# Minibinder variants against a Sphingobium UrcA family protein

The target is a UrcA family protein from Sphingobium.

Target sequence: MLKTSLTGVALAALLLPIAATARTSNGDVLVTGEYRGETRSMTVALRDLDLRQDRAVNRAESRIRYAVKQVCDINSARELYEQRDYKACYDPAMDSAQNDLDQRISIARAT

Starting binder sequence: QQYGLDLPERYFPVLNRFHDLLDETPEADRRRAAEDFIDQFSDDPQLQRILRDFGSDIYGDLDQQ

The two are predicted to dock like this:
Amino acid sequence: MLKTSLTGVALAALLLPIAATARTSNGDVLVTGEYRGETRSMTVALRDLDLRQDRAVNRAESRIRYAVKQVCDINSARELYEQRDYKACYDPAMDSAQNDLDQRISIARAT
Amino acid sequence: QQYGLDLPERYFPVLNRFHDLLDETPEADRRRAAEDFIDQFSDDPQLQRILRDFGSDIYGDLDQQ
Repeated sequence: MLKTSLTGVALAALLLPIAATARTSNGDVLVTGEYRGETRSMTVALRDLDLRQDRAVNRAESRIRYAVKQVCDINSARELYEQRDYKACYDPAMDSAQNDLDQRISIARAT
Repeated sequence: QQYGLDLPERYFPVLNRFHDLLDETPEADRRRAAEDFIDQFSDDPQLQRILRDFGSDIYGDLDQQ
């Protein structure tokens, strides 16, 4: 019992608003770090960077490293001997953010 | 904008120029070039702090410690 086509799939147009796909496709990276059970997040905008260029990728990586340091460094005066807890936050946060950036680089270079 | 205070978008052009400067500068001169560039923003201490953090990450770990 298949109708050839309804008179327009306006409902489908409502299901596919641009807002539904408006994740970080604009080049923004969400950096999230967990330090001693506390989670902090920072958004890194990359819209001004053309990720097809290696220089722009280096700029994006620098912004991401800065953000990872910010979300994992809860107290800027924190004692250096607590570096294990900092690295336990830093390494996963950096890995996750770098994976996100790598995917964006691949998309930009595949066009 | 509590997370944006650490890296405000209005600073991106300056951060990009800073990266270009350091990339174009021989490694032996990068610290001085970075310090001269940062000194231009004496009216914006927040920007200077951000630039110093970027500089230390960009030109690598110098045996300063």

All structures and binding effects described here are computed predictions, and none is an experimental measurement.

## 1. D23E + D57N

With D23E + D57N, the modelled interface deteriorates. In the starting binder, Asp23 and Asp57 form salt bridges with the target's Arg59 and Arg65, respectively. The variant has no reliable pose, but lengthening one acid and neutralizing the other may disturb these pairings. The starting design remains the parent sequence, the best so far and the basis for further edits.

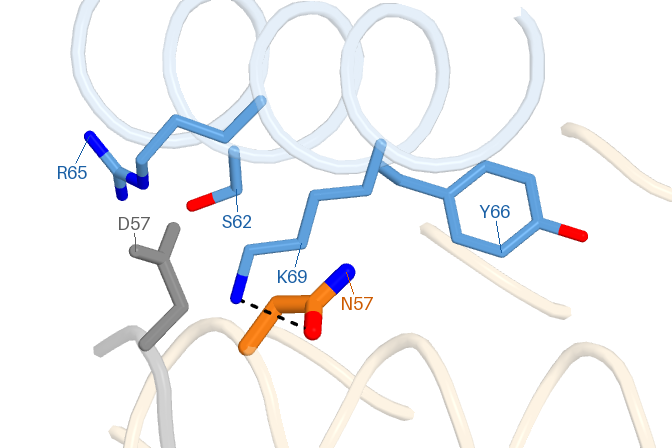
Binder edit D57N, with the old side chain in gray, the new one in orange and target Ser62, Arg65, Tyr66 and Lys69 in blue. In every panel, a dashed line is a polar contact in that particular model; the text counts only contacts that most of the models share.

## 2. E9Q + D23I

E9Q + D23I is predicted to diminish binding. On the binder's first helix, Glu9 pairs with target Arg47 and Asp23 with target Arg59. The new contacts are uncertain, but neither neutral replacement can form a salt bridge, which plausibly explains the loss.

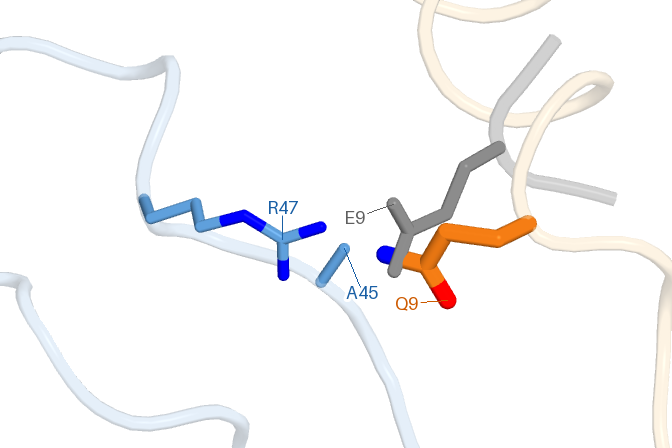
Binder edit E9Q with target Ala45 and Arg47.

## 3. D20E + D53K

A large predicted loss follows from D20E + D53K. Binder Asp20 bridges to target Arg55 and Arg59, while Asp53, on the binder's third helix, lies against target Tyr66 and pairs with Lys69. The variant cannot be placed confidently, though a lysine facing target Lys69 would be expected to turn attraction into repulsion.

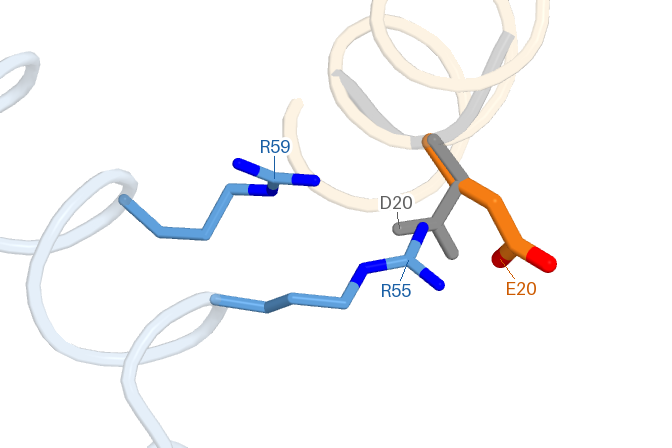
Binder edit D20E, overlaid on the earlier pose, with target Arg55 and Arg59.

## 4. D6E + F12H

D6E + F12H is predicted to boost binding greatly. Binder Phe12, in the first helix, rests against target Ala45 and Arg63. His12 keeps those contacts and adds hydrogen bonds to target Asp48 and Arg63, which a phenyl ring cannot supply.

In the binder's opening loop, Asp6 contacts target Met42 and makes a backbone hydrogen bond to Tyr66, whereas Glu6 only grazes both. Histidine therefore seems the likelier source of the gain, although neither edit is tested alone. This variant becomes the parent sequence.

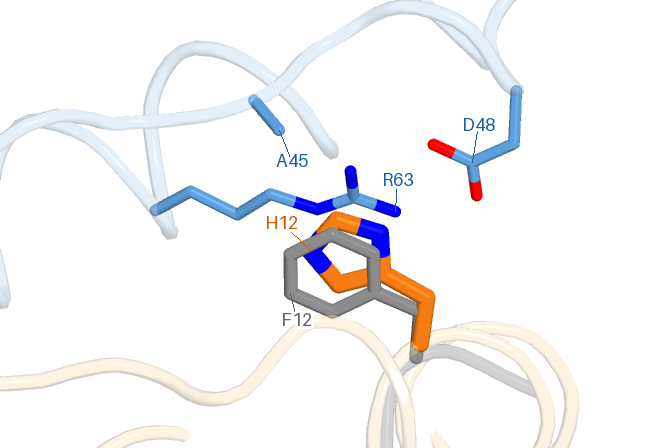
Binder edit F12H with target Ala45, Asp48 and Arg63.

## 5. E6I + D20Q

E6I + D20Q is predicted to destabilize the complex severely. Binder Glu6 has little contact to lose, but Asp20 pairs with target Arg55 and Arg59. Removing its charge is a plausible cause, though no dependable pose is available to check this.

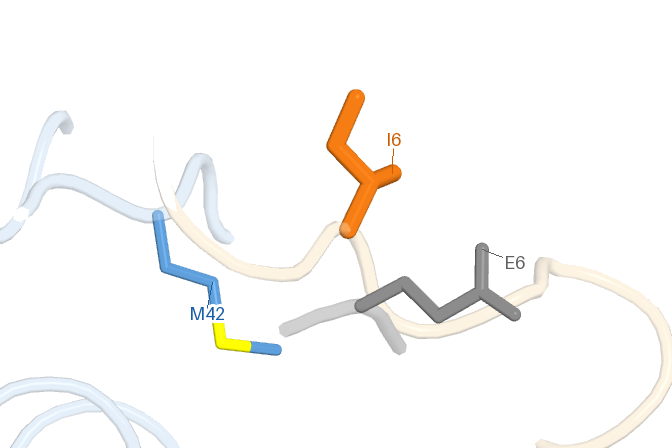
Binder edit E6I with target Met42.

## 6. L7V + N16H

The L7V + N16H variant is predicted to bind far worse. Binder Leu7 leans from the loop onto target Arg63 and Tyr66, and binder Asn16 hydrogen-bonds to target Asp48 and Arg63. The new arrangement is unresolved; valine may fall short, and a histidine ring may fit poorly where the small amide sits.

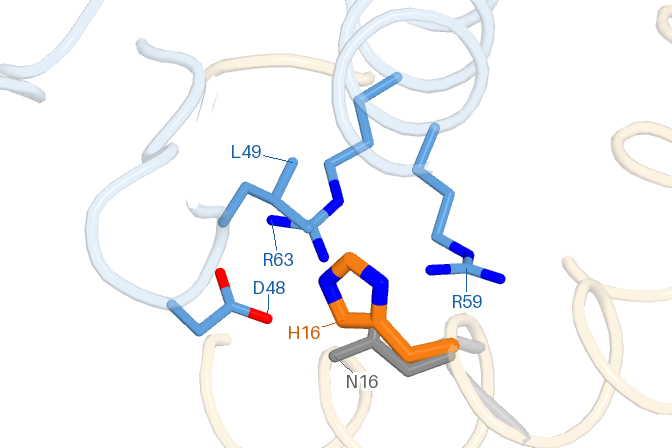
Binder edit N16H, overlaid on the earlier pose, with target Asp48, Leu49, Arg59 and Arg63.

## 7. L5F + D53T

L5F + D53T gives a predicted loss. In the binder's loop, Phe5 settles against target Arg40, Gln70 and Val71, which Leu5 only brushes. Binder Thr53 still touches target Tyr66, but trades the Lys69 salt bridge for packing and a backbone hydrogen bond. Binder Gly4 and Ser56 also gain hydrogen bonds. The lost charge pair may outweigh these additions.

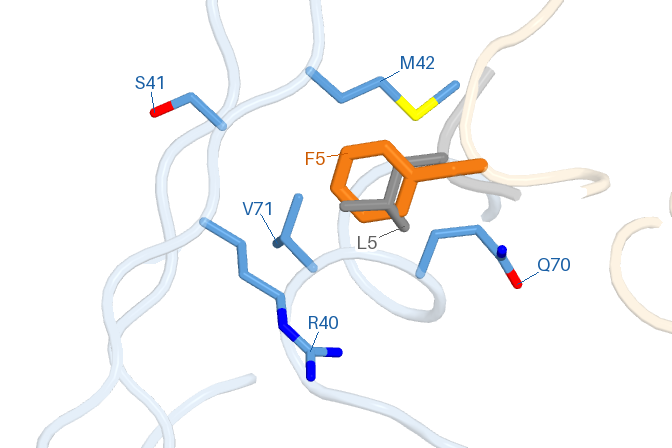
Binder edit L5F with target Arg40, Ser41, Met42, Gln70 and Val71.

## 8. L5K + F54Y

The modelled interface deteriorates sharply with L5K + F54Y. Binder Phe54, in the third helix, nestles against target Ser62, Arg63 and Tyr66, where an added hydroxyl might not fit. Lysine at binder position 5 could also bring positive charge near target Arg40. Without a trustworthy pose, both explanations are tentative.

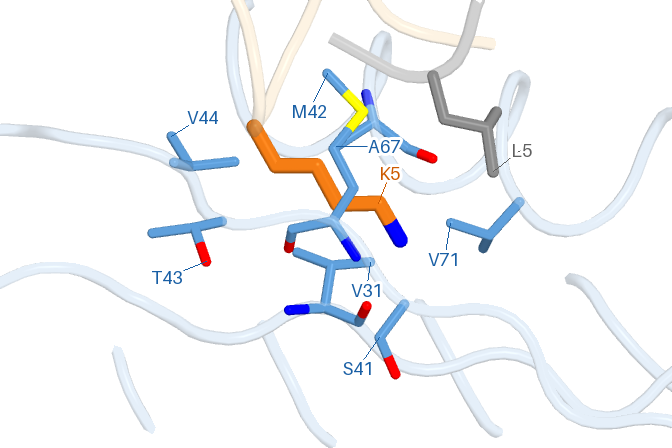
Binder edit L5K, overlaid on the earlier pose, with target residues including Ser41, Met42 and Val71.

## 9. D20A + I50N

D20A + I50N is predicted to diminish binding greatly. Alanine cannot reproduce binder Asp20's salt bridges to target Arg55 and Arg59, and asparagine puts a polar group where binder Ile50 meets the ring of target Tyr66. Either could be costly, and the variant's placement is uncertain.

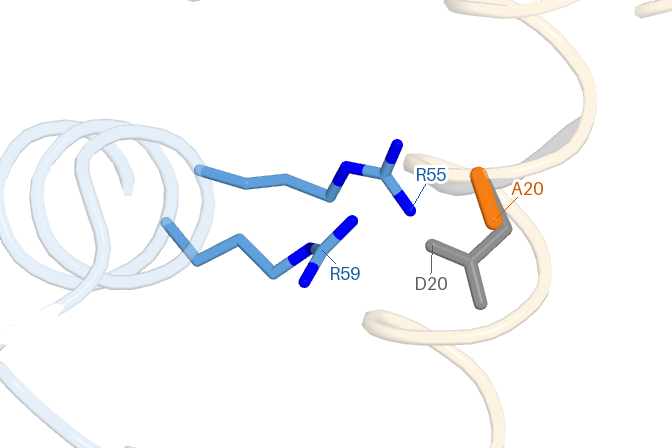
Binder edit D20A, overlaid on the earlier pose, with target Arg55 and Arg59.

## 10. H12N + L62F

H12N + L62F is predicted to stabilize the complex. Binder Asn12 keeps histidine's hydrogen bond to target Asp48 and still touches Arg63, but gives up the Arg63 hydrogen bond and the Ala45 contact. Binder position 62 has no consistent target contact before or after.

Elsewhere, binder Glu9 gains packing against target Arg47, while binder Asp20 and Asp57 lose salt bridges to target Arg55 and Lys69, respectively. These contacts do not clearly explain the gain. Both edits enter the parent sequence.

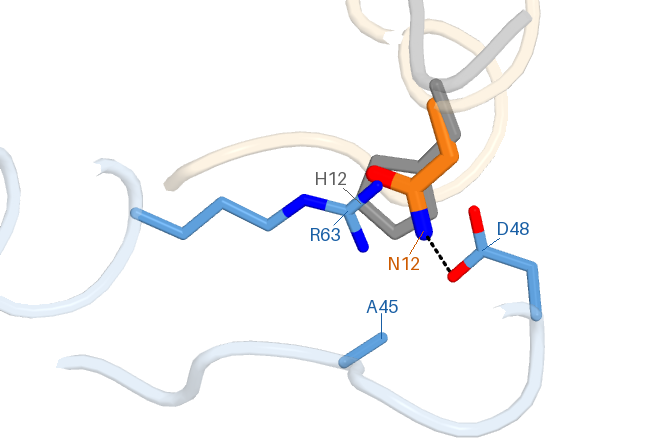
Binder edit H12N with target Ala45, Asp48 and Arg63.

## 11. N12R + D53Q

N12R + D53Q brings a large predicted loss. No reliable pose emerges, but arginine at binder position 12 may crowd the site and repel target Arg63, despite having Asp48 as a possible partner. Binder Gln53 also lacks the charge that pairs with target Lys69.

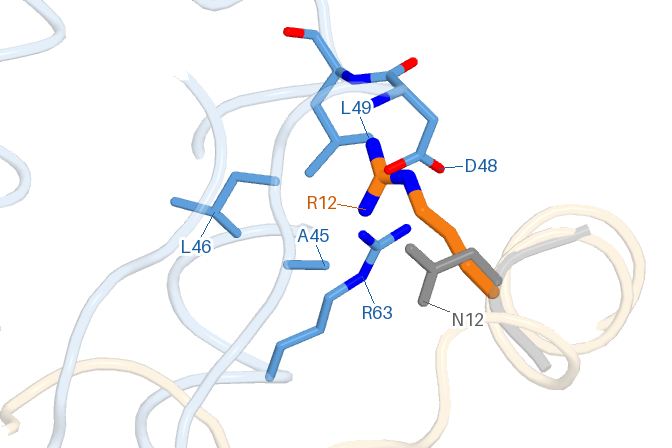
Binder edit N12R, overlaid on the earlier pose, with target residues including Ala45, Asp48 and Arg63.

## 12. N12L + H19E

With N12L + H19E, the design is predicted to bind much worse. Leucine cannot make binder Asn12's hydrogen bond to target Asp48. Binder His19 lies against target Arg59, where glutamate might seem attractive, yet any benefit fails to rescue the pair. The new contacts are unknown.

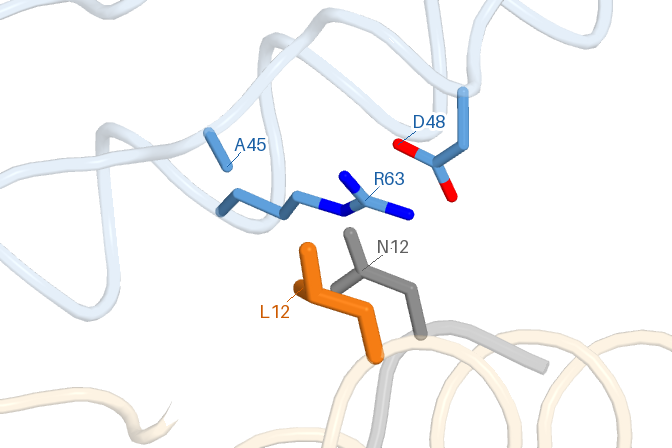
Binder edit N12L with target Ala45, Asp48 and Arg63.

## 13. L7I + D20A

L7I + D20A is predicted to destabilize the complex greatly. Binder Ile7 keeps leucine's contact with target Tyr66 but exchanges Arg63 for Met42. Binder Ala20 only skims target Arg59, with the salt bridge gone. Binder Glu9 and Asp57 also lose packing against target Arg47 and Arg65, suggesting a wider loosening.

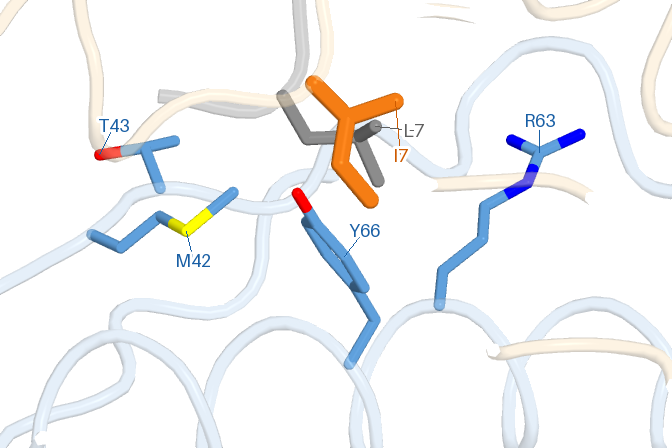
Binder edit L7I with target Met42, Thr43, Arg63 and Tyr66.

## 14. L15Y + N16Q

For L15Y + N16Q, the predicted loss is large. Binder Leu15 scarcely reaches target Arg63, while its neighbour Asn16 hydrogen-bonds to target Asp48 and Arg63. A bulky ring or a longer amide could upset that network, though the variant's pose is too uncertain to tell.

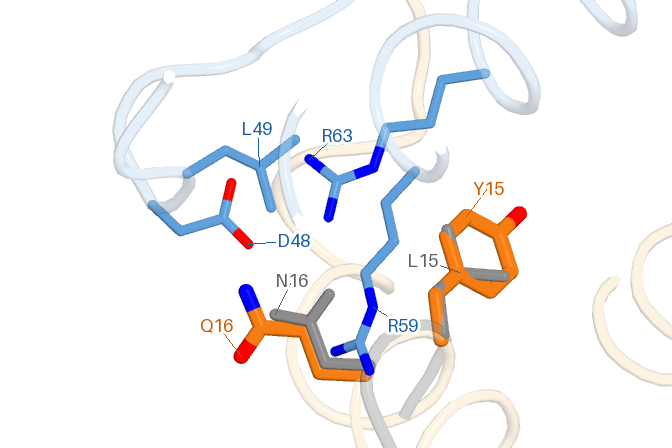
Binder edits L15Y + N16Q, overlaid on the earlier pose, with target Asp48, Leu49, Arg59 and Arg63.

## 15. N12F + D53I

Under N12F + D53I, the modelled interface deteriorates severely. Binder Phe12 regains contact with target Ala45, but neither it nor binder Asn16 hydrogen-bonds to target Asp48. Binder Ile53 lies against target Tyr66 and Lys69 without a salt bridge. Binder Ser56 and Asp57 pick up polar contacts with that lysine, apparently too little to compensate.

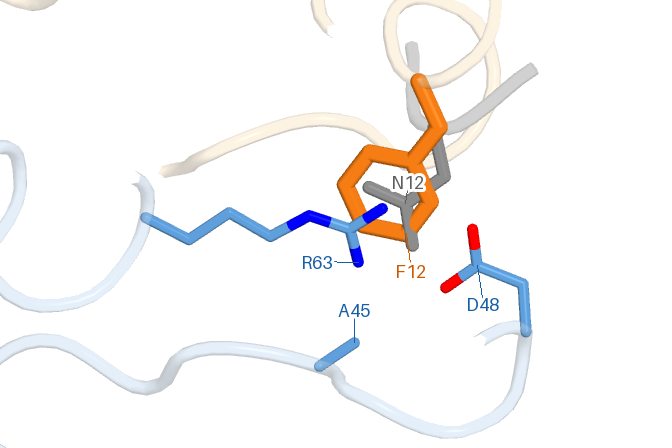
Binder edit N12F with target Ala45, Asp48 and Arg63.

## 16. E9Y + D20Q

E9Y + D20Q is predicted to diminish binding sharply. Both edits remove acids from the binder's first helix, where Glu9 pairs with target Arg47 and Asp20 with target Arg59. The variant cannot be positioned reliably, but poorer charge matching is a reasonable inference.

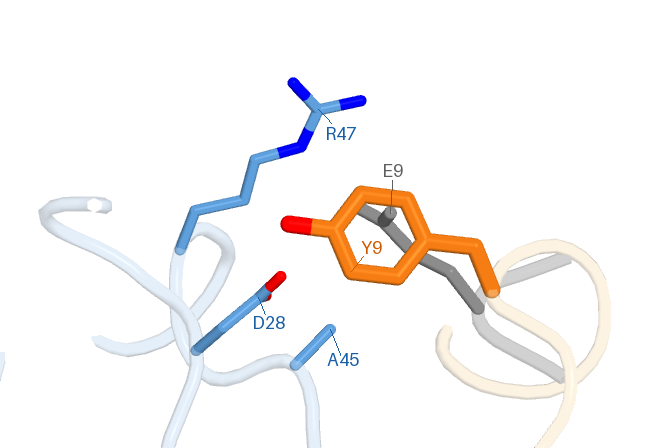
Binder edit E9Y, overlaid on the earlier pose, with target Asp28, Ala45 and Arg47.

## 17. N12L + N16D

The N12L + N16D variant is predicted to bind far worse. Binder Leu12 retains only the contact with target Arg63. Binder Asp16 forms salt bridges with target Arg59 and Arg63 but sits close to the negative Asp48, and binder Asp23 loses its bridge to target Arg59. Leaving target Asp48 beside a like charge, without its hydrogen bonds to these positions, probably costs more than the new bridges return.

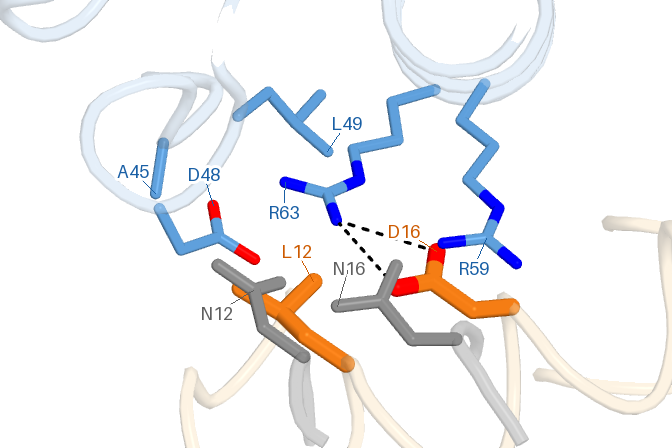
Binder edits N12L + N16D with target Ala45, Asp48, Leu49, Arg59 and Arg63.

## What the predictions favor

The best design is variant 10, carrying D6E + F12N + L62F relative to the start. Its interface is modelled with confidence, and it is predicted to bind far better than the starting binder.

Final binder sequence: QQYGLELPERYNPVLNRFHDLLDETPEADRRRAAEDFIDQFSDDPQLQRILRDFGSDIYGDFDQQ

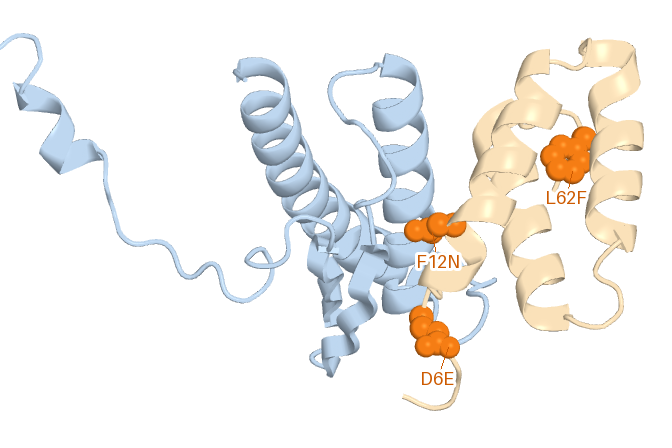
The final complex, with the target in pale blue, the binder in pale orange and side chains that differ from the start as orange spheres.

The predictions favor an acidic binder face against this arginine-rich site. Binder Glu9 pairs with target Arg47, binder Asp20 and Asp23 with target Arg59, binder Asp53 with target Lys69, and binder Asp57 with target Arg65. Hydrophobic binder residues Leu7, Ile50 and Phe54 gather around target Tyr66, while binder Leu5 and His19 add packing.

Near target Asp48 and Arg63, the preference is for compact, neutral hydrogen-bonding side chains: asparagine or histidine at binder position 12, and asparagine at 16.

Because every variant carries paired edits, preferences at single positions remain inferences. With that limit, the predictions argue against removing the binder's salt-bridging acids, reshaping its hydrophobic cluster, placing hydrophobic residues or arginine at position 12, or putting an acid or a larger side chain at position 16.